# Reshaping a nanobody against a helix-turn-helix protein

Our target was a helix-turn-helix protein from the Terrabacteria group: MNAIELKCRREALGLSRDALADTLGVAEKSITRWEFGKNPPRDWSWIDSAMTRLEDYRERLVEELIAETLRVHEQAGAALMLTYASRGSFYRWLPEMEEPDMGDGIEVIPVELHRAATAEAARRLRVSHGLHAVIEAVPTPQEREGAGS

The binder began as this nanobody: DVQLVESGGGLVQAGGSLRLSCAASGFTSDYAIMYWGRQAPGKGREWVSDITVKTGSTYYASSVKGRFTISRDNAKNTLYLQMNNLKPEDTALYYCVKADVSVTELSDVWGQGTQVTVSS

Backbone model:
């Protein structure tokens, strides 16, 4: 793997450099330096392995989102998919994403990955199934109660 | 089917304490948040405190922080709210909610509530 390949794969996953840095447990400037080509990592193999596992996870997530949306639509006529507006909300509802079982070199699953997967699932539903799903963010308990409003 | 039943409300003088319980019957998933809300007479609902079932992480409204403590007993499937240094403005119907999220649905189970009245 090389610098431009890392940049392409990161962007294809919908991740900022900050989001990938958090995911890999490295400083953001490390991602920038690797992609710029000025200070390559000593070993690309662990980065390539981590990126491959993220890509496989994202594809499984997209397939799961499609399958579940179709199942609910068939049963109830609904066409809604839920995602998360912030990392704080994401980890409050899905805390396992902050300690994922993804092997060495993946410290978290970032919310940007979930949003990108949701957007891709919605696109495939529209193009391949003619289904126009609405995407909405999951509200916090405080937002649901109106926060003293 | 999940049901939530609150208890422990009552009449107490200002500065006093109460412990509310919310007994959950049925299954509670790891992906749930359980919370306490309250509604004072003639007012809208107010979020009080929540706990993430999987991690035990807790959060509080600023008006109750430092006086109220939320906790959960996993073995009894029961949510608690320890309320200390109660004030007349804490007078409300207190209710618990279990909120579950899936890919396509946010679903809630609501308790009926327990009345807390704080006299001056």
């Amino acid at each position: 793997m090389n610098a431009i390949e890392l940049k392409c794969r990161r962007e294809a996953l919908g991740l900022s450099r900050d989001a990938l840095a958090d995911t890999l447990g490295v400083a953001e400037k490390s991602i920038t330096r690797w992609e710029f080509g000025k200070n390559p990592p000593r070993d690309w193999s662990w980065i390539d392995s981590a990126m491959t596992r993220l890509e496989d996870y994202r594809e499984r997530l997209v397939e799961e989102l499609i399958a579940e949306t179709l199942r609910v639509h068939e049963q109830a006529g609904a066409a809604l998919m839920l995602t998360y507006a912030s990392r704080g909300s994401f980890y409050r509802w899905l805390p396992e994403m902050e300690e994922p079982d993804m092997g060495d070199g993946i410290e978290v699953i970032p919310v940007e990955l979930h949003r990108a997967a949701t957007a891709e699932a919605a696109r495939r539903l529209r193009v391949s199934h003619g289904l126009h799903a609405v995407i909405e963010a999951v509200p916090t308990p405080q937002e649901r109660e109106g926060a003293g409003s | 089917d999940v049901q939530l039943v609150e208890s422990g409300g009552g009449l107490v003088q200002a500065g006093g304490s109460l412990r509310l319980s919310c007994a959950a019957s049925g299954f509670t998933s790891d992906y749930a948040i359980m919370y306490w809300g309250r509604q004072a007479p003639g007012k809208g609902r107010e979020w009080v405190s929540d706990i993430t079932v999987k991690t035990g992480s807790t959060y509080y409204a600023s008006s109750v922080k430092g006086r109220f403590t939320i906790s959960r007993d996993n073995a009894k499937n029961t949510l608690y709210l320890q309320m200390n240094n109660l004030k007349p403005e804490d007078t409300a119907l207190y209710y618990c909610v279990k909120a579950d999220v899936s890919v396509t649905e946010l679903s809630d189970v609501w308790g009926q509530g327990t009345q807390v009245t704080v006299s001056s």

Let's look at the site, numbering each chain sequentially rather than by antibody convention. The binder's CDR3 lay across the target's Trp93 and Val138, reaching a helix at Leu65 and a strand at Leu82. Around these hydrophobic residues, the target's Arg92, Arg144 and Glu145 formed salt bridges with the binder.

Every structure here was computed, as was every verdict on whether binding rose, fell or held; nothing was measured. Each step started from the best design so far, and only improvements were kept.

## Step 1: V103L

With V103L, computed binding went up. This CDR3 residue kept its backbone hydrogen bond to the target's Leu82 and its contact with Leu65, while trading Glu68 for Glu64. The longer leucine probably fitted the helix better, and it was carried forward.

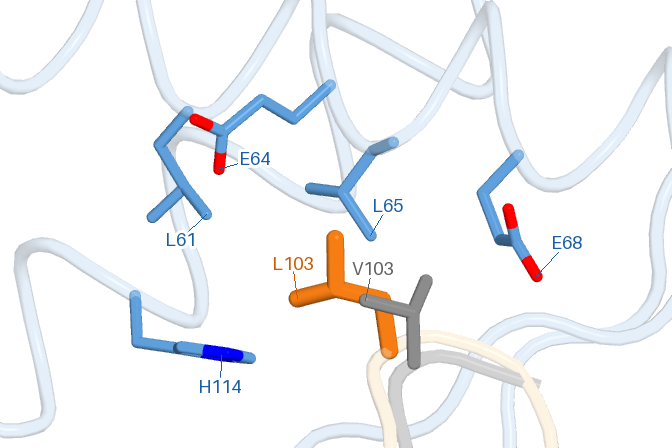
V103L is shown near the target's Glu64, Leu65 and Glu68, with the old side chain gray, the new one orange and target residues blue. These views use one predicted model apiece and draw its polar contacts as dashes; the text goes by what most predictions agree on, which may be fewer bonds.

## Step 2: L103R

At the same position, L103R was predicted to be harmful. Arginine gained a salt bridge to the target's Glu64, but the binder's Leu106 exchanged the target's Trp93 and Arg144 for Leu82. The charge pair apparently could not repay that disturbed packing.

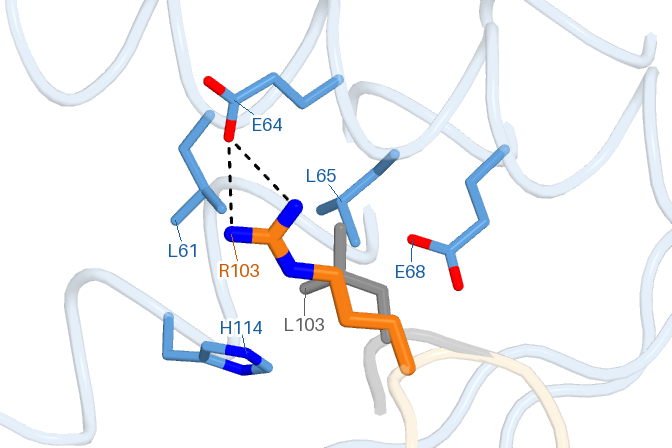
L103R appears beside the target's Glu64, Leu65 and Glu68.

## Step 3: D108M

The modelled interaction got weaker with D108M. In CDR3, aspartate had formed a salt bridge with the target's Arg144. Methionine still rested against that arginine, suggesting that the charge mattered more than touch alone.

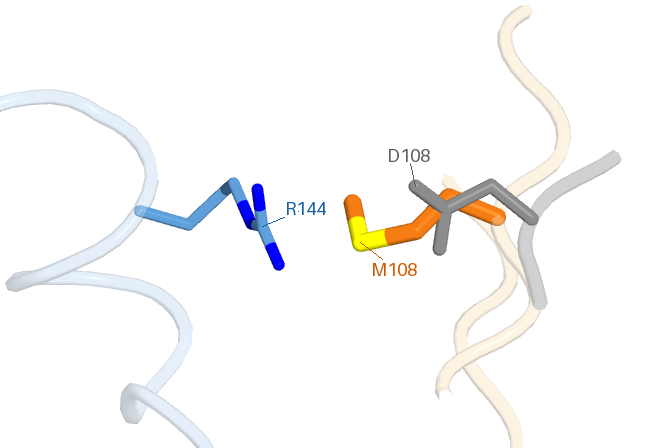
D108M is drawn with the target's Arg144.

## Step 4: S102N + E105Y

Next came S102N + E105Y, and computed binding went down. Both CDR3 positions only grazed the target's Leu82, before and after, with the asparagine also brushing Glu68. These faint contacts do not explain the loss.

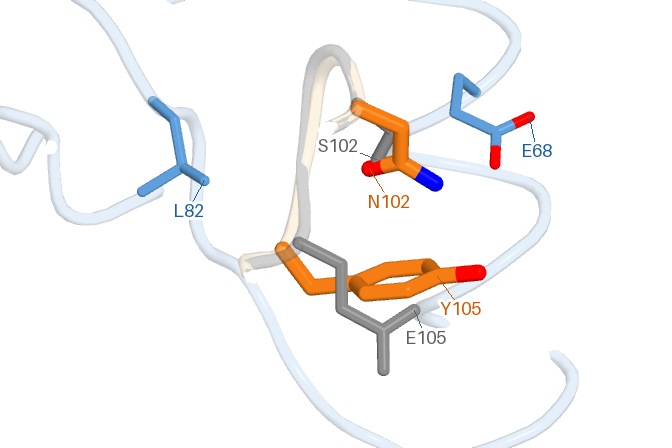
S102N + E105Y is shown with the target's Glu68 and Leu82.

## Step 5: I33R

I33R made the modelled interaction much weaker. The CDR1 isoleucine had nestled against the target's Trp93 and Pro141. Arginine hydrogen-bonded to the backbone of the target's Arg92 and Trp93 but left Pro141 for Pro95, and the binder's Lys54 lost a salt bridge to the target's Glu96. Putting a charge in this hydrophobic spot may have cost more than the hydrogen bonds returned.

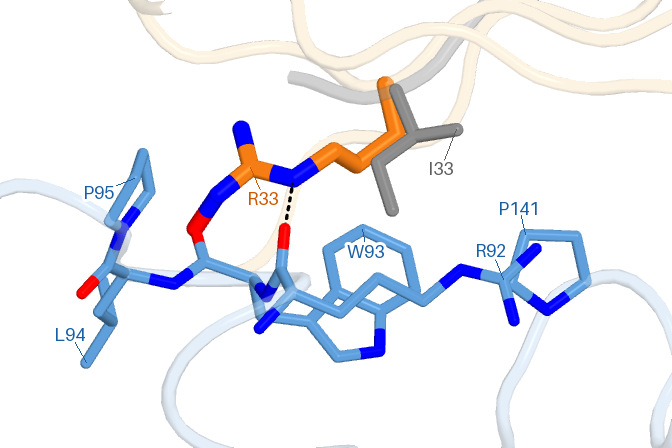
I33R appears among the target's Arg92, Trp93, Pro95 and Pro141.

## Step 6: A32G + T52Q

A32G + T52Q was predicted to be helpful, and both mutations were kept. Position 32 in CDR1 had no lasting target contact either way, while in CDR2 glutamine lay against the target's Pro95, as threonine had. The salt bridge from the binder's Lys54 to the target's Glu96 disappeared here too, so it seemed dispensable. The contacts leave the gain unexplained, and neither mutation can claim it alone.

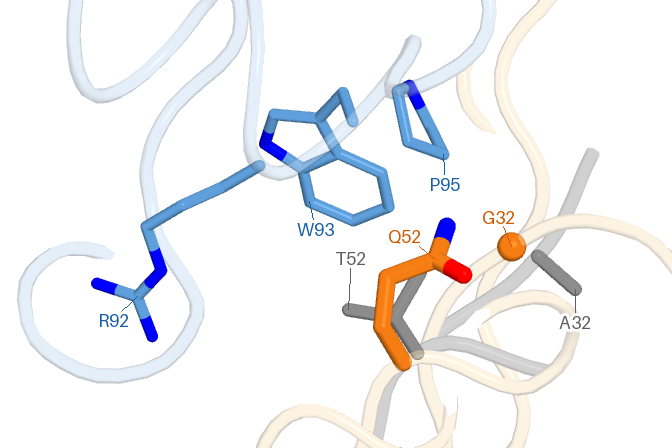
A32G + T52Q is drawn with the target's Arg92, Trp93 and Pro95.

## Step 7: K54P + L103Q

Computed binding went down sharply with K54P + L103Q, and the binder could no longer be placed reliably. Its Lys54, in CDR2, had only skimmed the target's Glu96, whereas its Leu103 had leaned on the target's Glu64 and Leu65. Proline might have strained its loop, or polar glutamine might have suited the helix poorly.

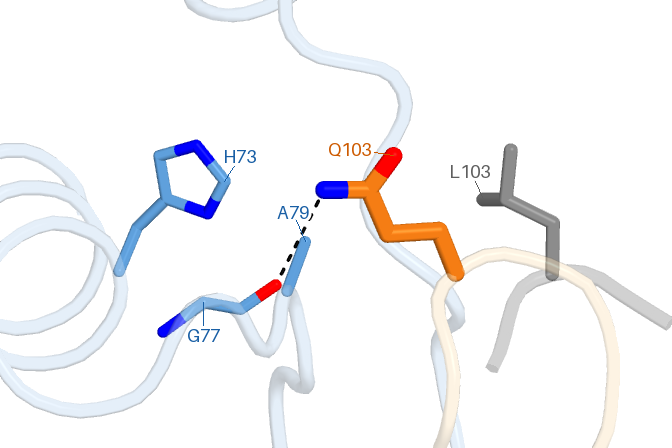
L103Q is shown near the target's His73, Gly77 and Ala79, with the old binder superimposed on the new pose.

## Step 8: Y35I + D50T

Y35I + D50T was predicted to be very harmful, leaving the complex's geometry uncertain. Tyr35 in CDR1 had hydrogen-bonded to the target's Glu145, Asp50 in CDR2 had paired with its Arg92, and both had touched its Pro141. Removing the tyrosine and the charge together plausibly undid this anchoring.

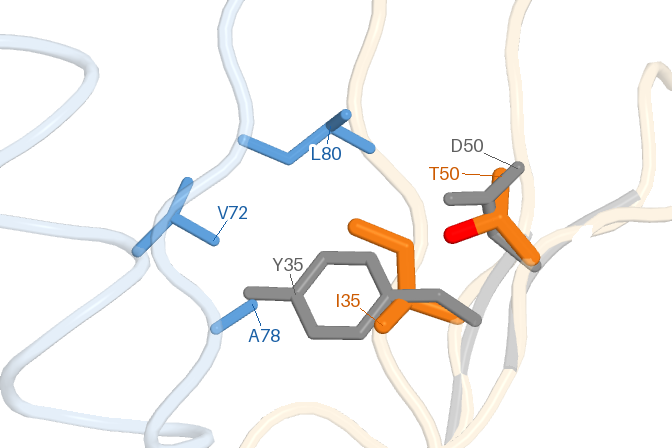
Y35I + D50T appears near the target's Val72, Ala78 and Leu80, with the old binder overlaid on the new pose.

## Step 9: Y35M + T104L

With Y35M + T104L, the modelled interaction got weaker. Methionine still touched the target's Glu145 but lost the hydrogen bond and the Pro141 contact. In CDR3, leucine kept threonine's contact with the target's Glu68 and added Val72 and Met81. Losing the tyrosine may have outweighed that wider reach, though neither mutation was tested alone.

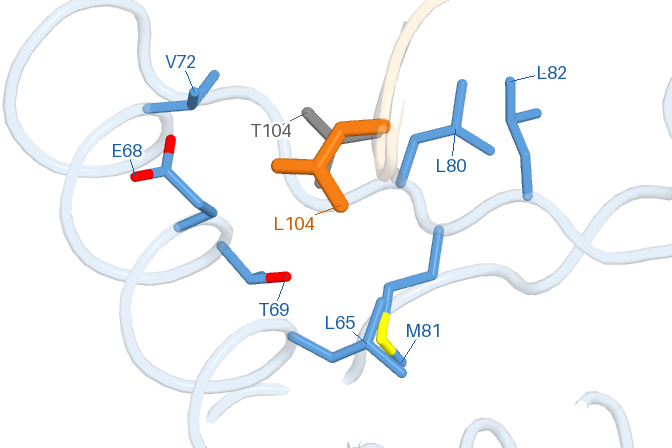
T104L is drawn beside the target's Glu68, Val72 and Met81.

## Step 10: D50S + V101P

D50S + V101P sent computed binding far down, and no trustworthy arrangement emerged. Serine removed the charge that had faced the target's Arg92, and proline replaced a CDR3 valine seated against the target's Trp93 and Val138. The missing salt bridge, a constrained loop, or both could have been responsible.

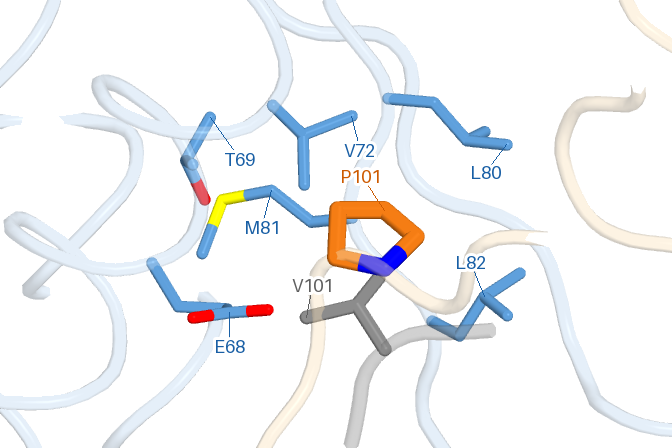
V101P is shown near the target's Glu68, Val72 and Leu82, with the old binder aligned to the new pose.

## Step 11: V97I + V101L

After V97I + V101L, the modelled interaction was much weaker. Within CDR3, position 97 still made no stable target contact, while Leu101 kept the target's Trp93 and Val138 and added Tyr84. The binder's Leu106, however, lost the target's Val138. Crowding is one possible reading, but the contacts hardly account for so large a drop.

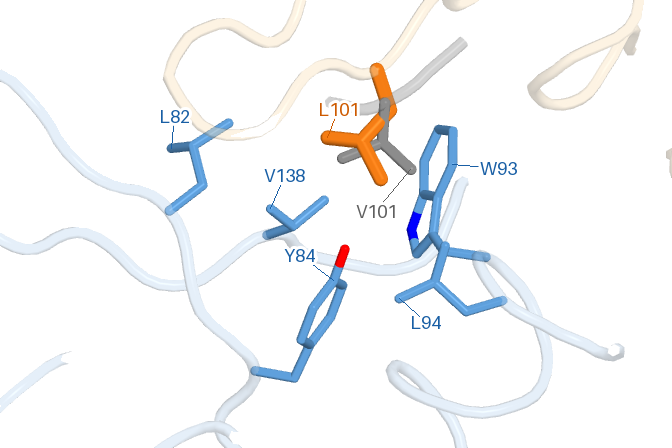
V101L appears among the target's Tyr84, Trp93 and Val138.

## Step 12: Y59F + L106G

Y59F + L106G was predicted to be severely harmful, and the binder's placement became doubtful. Tyr59 in CDR2 had lain against the target's Arg92, and Leu106 in CDR3 against its Trp93, Val138, Pro139 and Arg144. Phenylalanine removed a hydroxyl, while glycine removed a whole side chain and probably left a cavity. We cannot separate their effects.

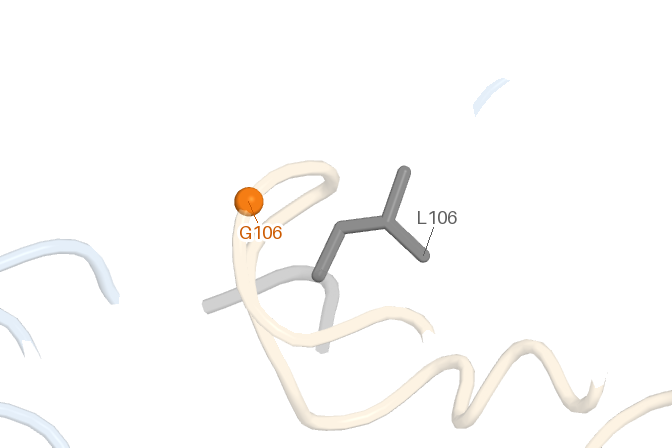
L106G is shown with the old binder overlaid on the new pose and no target residue near enough to draw.

## Step 13: V97Q + S102M

Computed binding went down with V97Q + S102M. In CDR3, glutamine now brushed the target's Glu145, while methionine lost serine's faint touch on Leu82. The binder's Leu103 lost its backbone hydrogen bond to the target's Leu82, and its Leu106 left the target's Val138 and Pro139. Despite new helix contacts, the loop seemed less well seated.

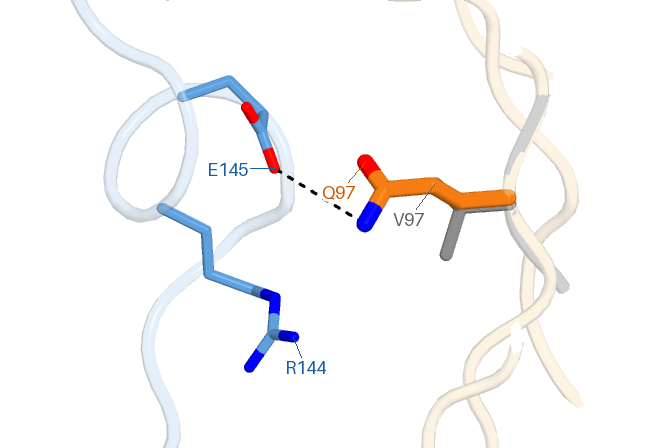
V97Q is drawn with the target's Arg144 and Glu145.

## Step 14: I33V + Q52S

I33V + Q52S weakened the modelled interaction. Valine kept the target's Trp93 but no longer reached Pro141, and serine scarcely met Pro95. The binder's Leu106 again lost the target's Val138 and Pro139. Together, the shorter side chains probably loosened the fit.

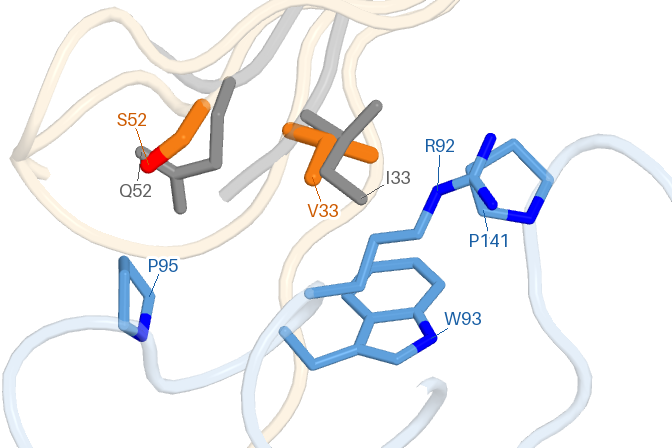
I33V + Q52S appears beside the target's Trp93, Pro95 and Pro141.

## Step 15: T28I + A99S

With T28I + A99S, the modelled interaction got stronger, and both mutations were kept. Position 28 in CDR1 had no persistent target contact before or after. In CDR3, serine preserved alanine's contact with the target's Trp93 and added a hydrogen bond to Arg144. That bond is a plausible explanation, although A99S was never tested alone.

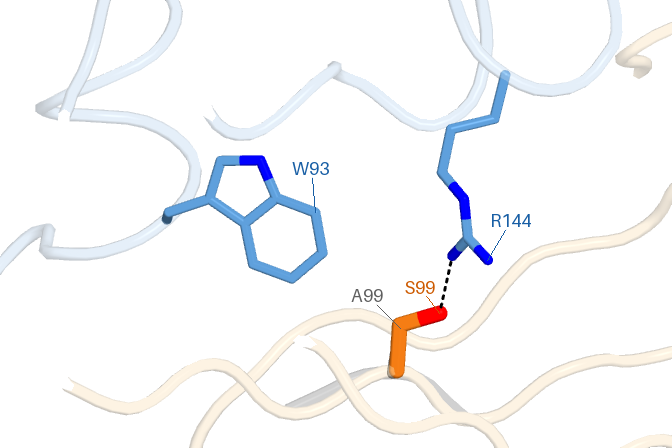
A99S is shown with the target's Trp93 and Arg144.

## What this target wants from a binder

The best design overall carried T28I + A32G + T52Q + A99S + V103L. Its interface was confidently modelled, and its predicted binding was far stronger than at the start.

Here is its sequence: DVQLVESGGGLVQAGGSLRLSCAASGFISDYGIMYWGRQAPGKGREWVSDIQVKTGSTYYASSVKGRFTISRDNAKNTLYLQMNNLKPEDTALYYCVKSDVSLTELSDVWGQGTQVTVSS

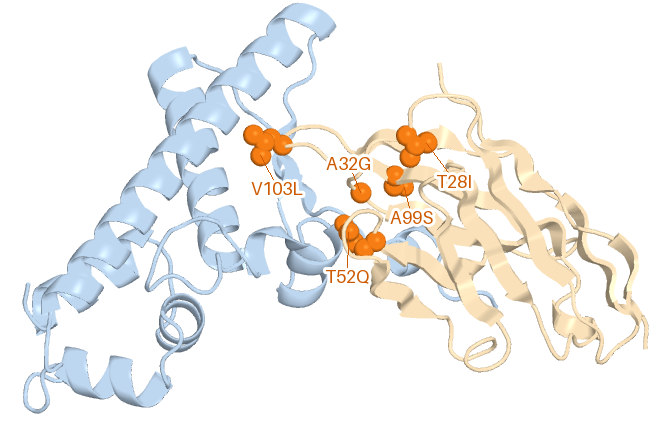
The final complex is shown with the target pale blue, the binder pale orange and side chains that differ from the start as orange spheres.

So what did the predictions favor? First came fitted hydrophobic side chains: the binder's Ile33, Val101 and Leu106 around the target's Trp93, and its Leu103 against the helix, with a backbone hydrogen bond to the target's Leu82. The binder's Trp47 covered the target's Pro141, and its Gln52 met the target's Pro95.

Second, they favored partners for the target's charges: the binder's Asp50 for Arg92, its Asp108 and small, polar Ser99 for Arg144, and its Tyr35, Arg45 and Tyr95 for Glu145.

They disfavored arginine at binder positions 33 and 103, and losing the charge at 108. On the less direct evidence of paired mutations, they also disfavored replacing the binder's Tyr35, Asp50 or Val101, and shortening its Ile33, Gln52 or Leu106. Above all, the predictions favored preserving this packing and pairing, since new contacts gained at their expense repeatedly came with weaker computed binding.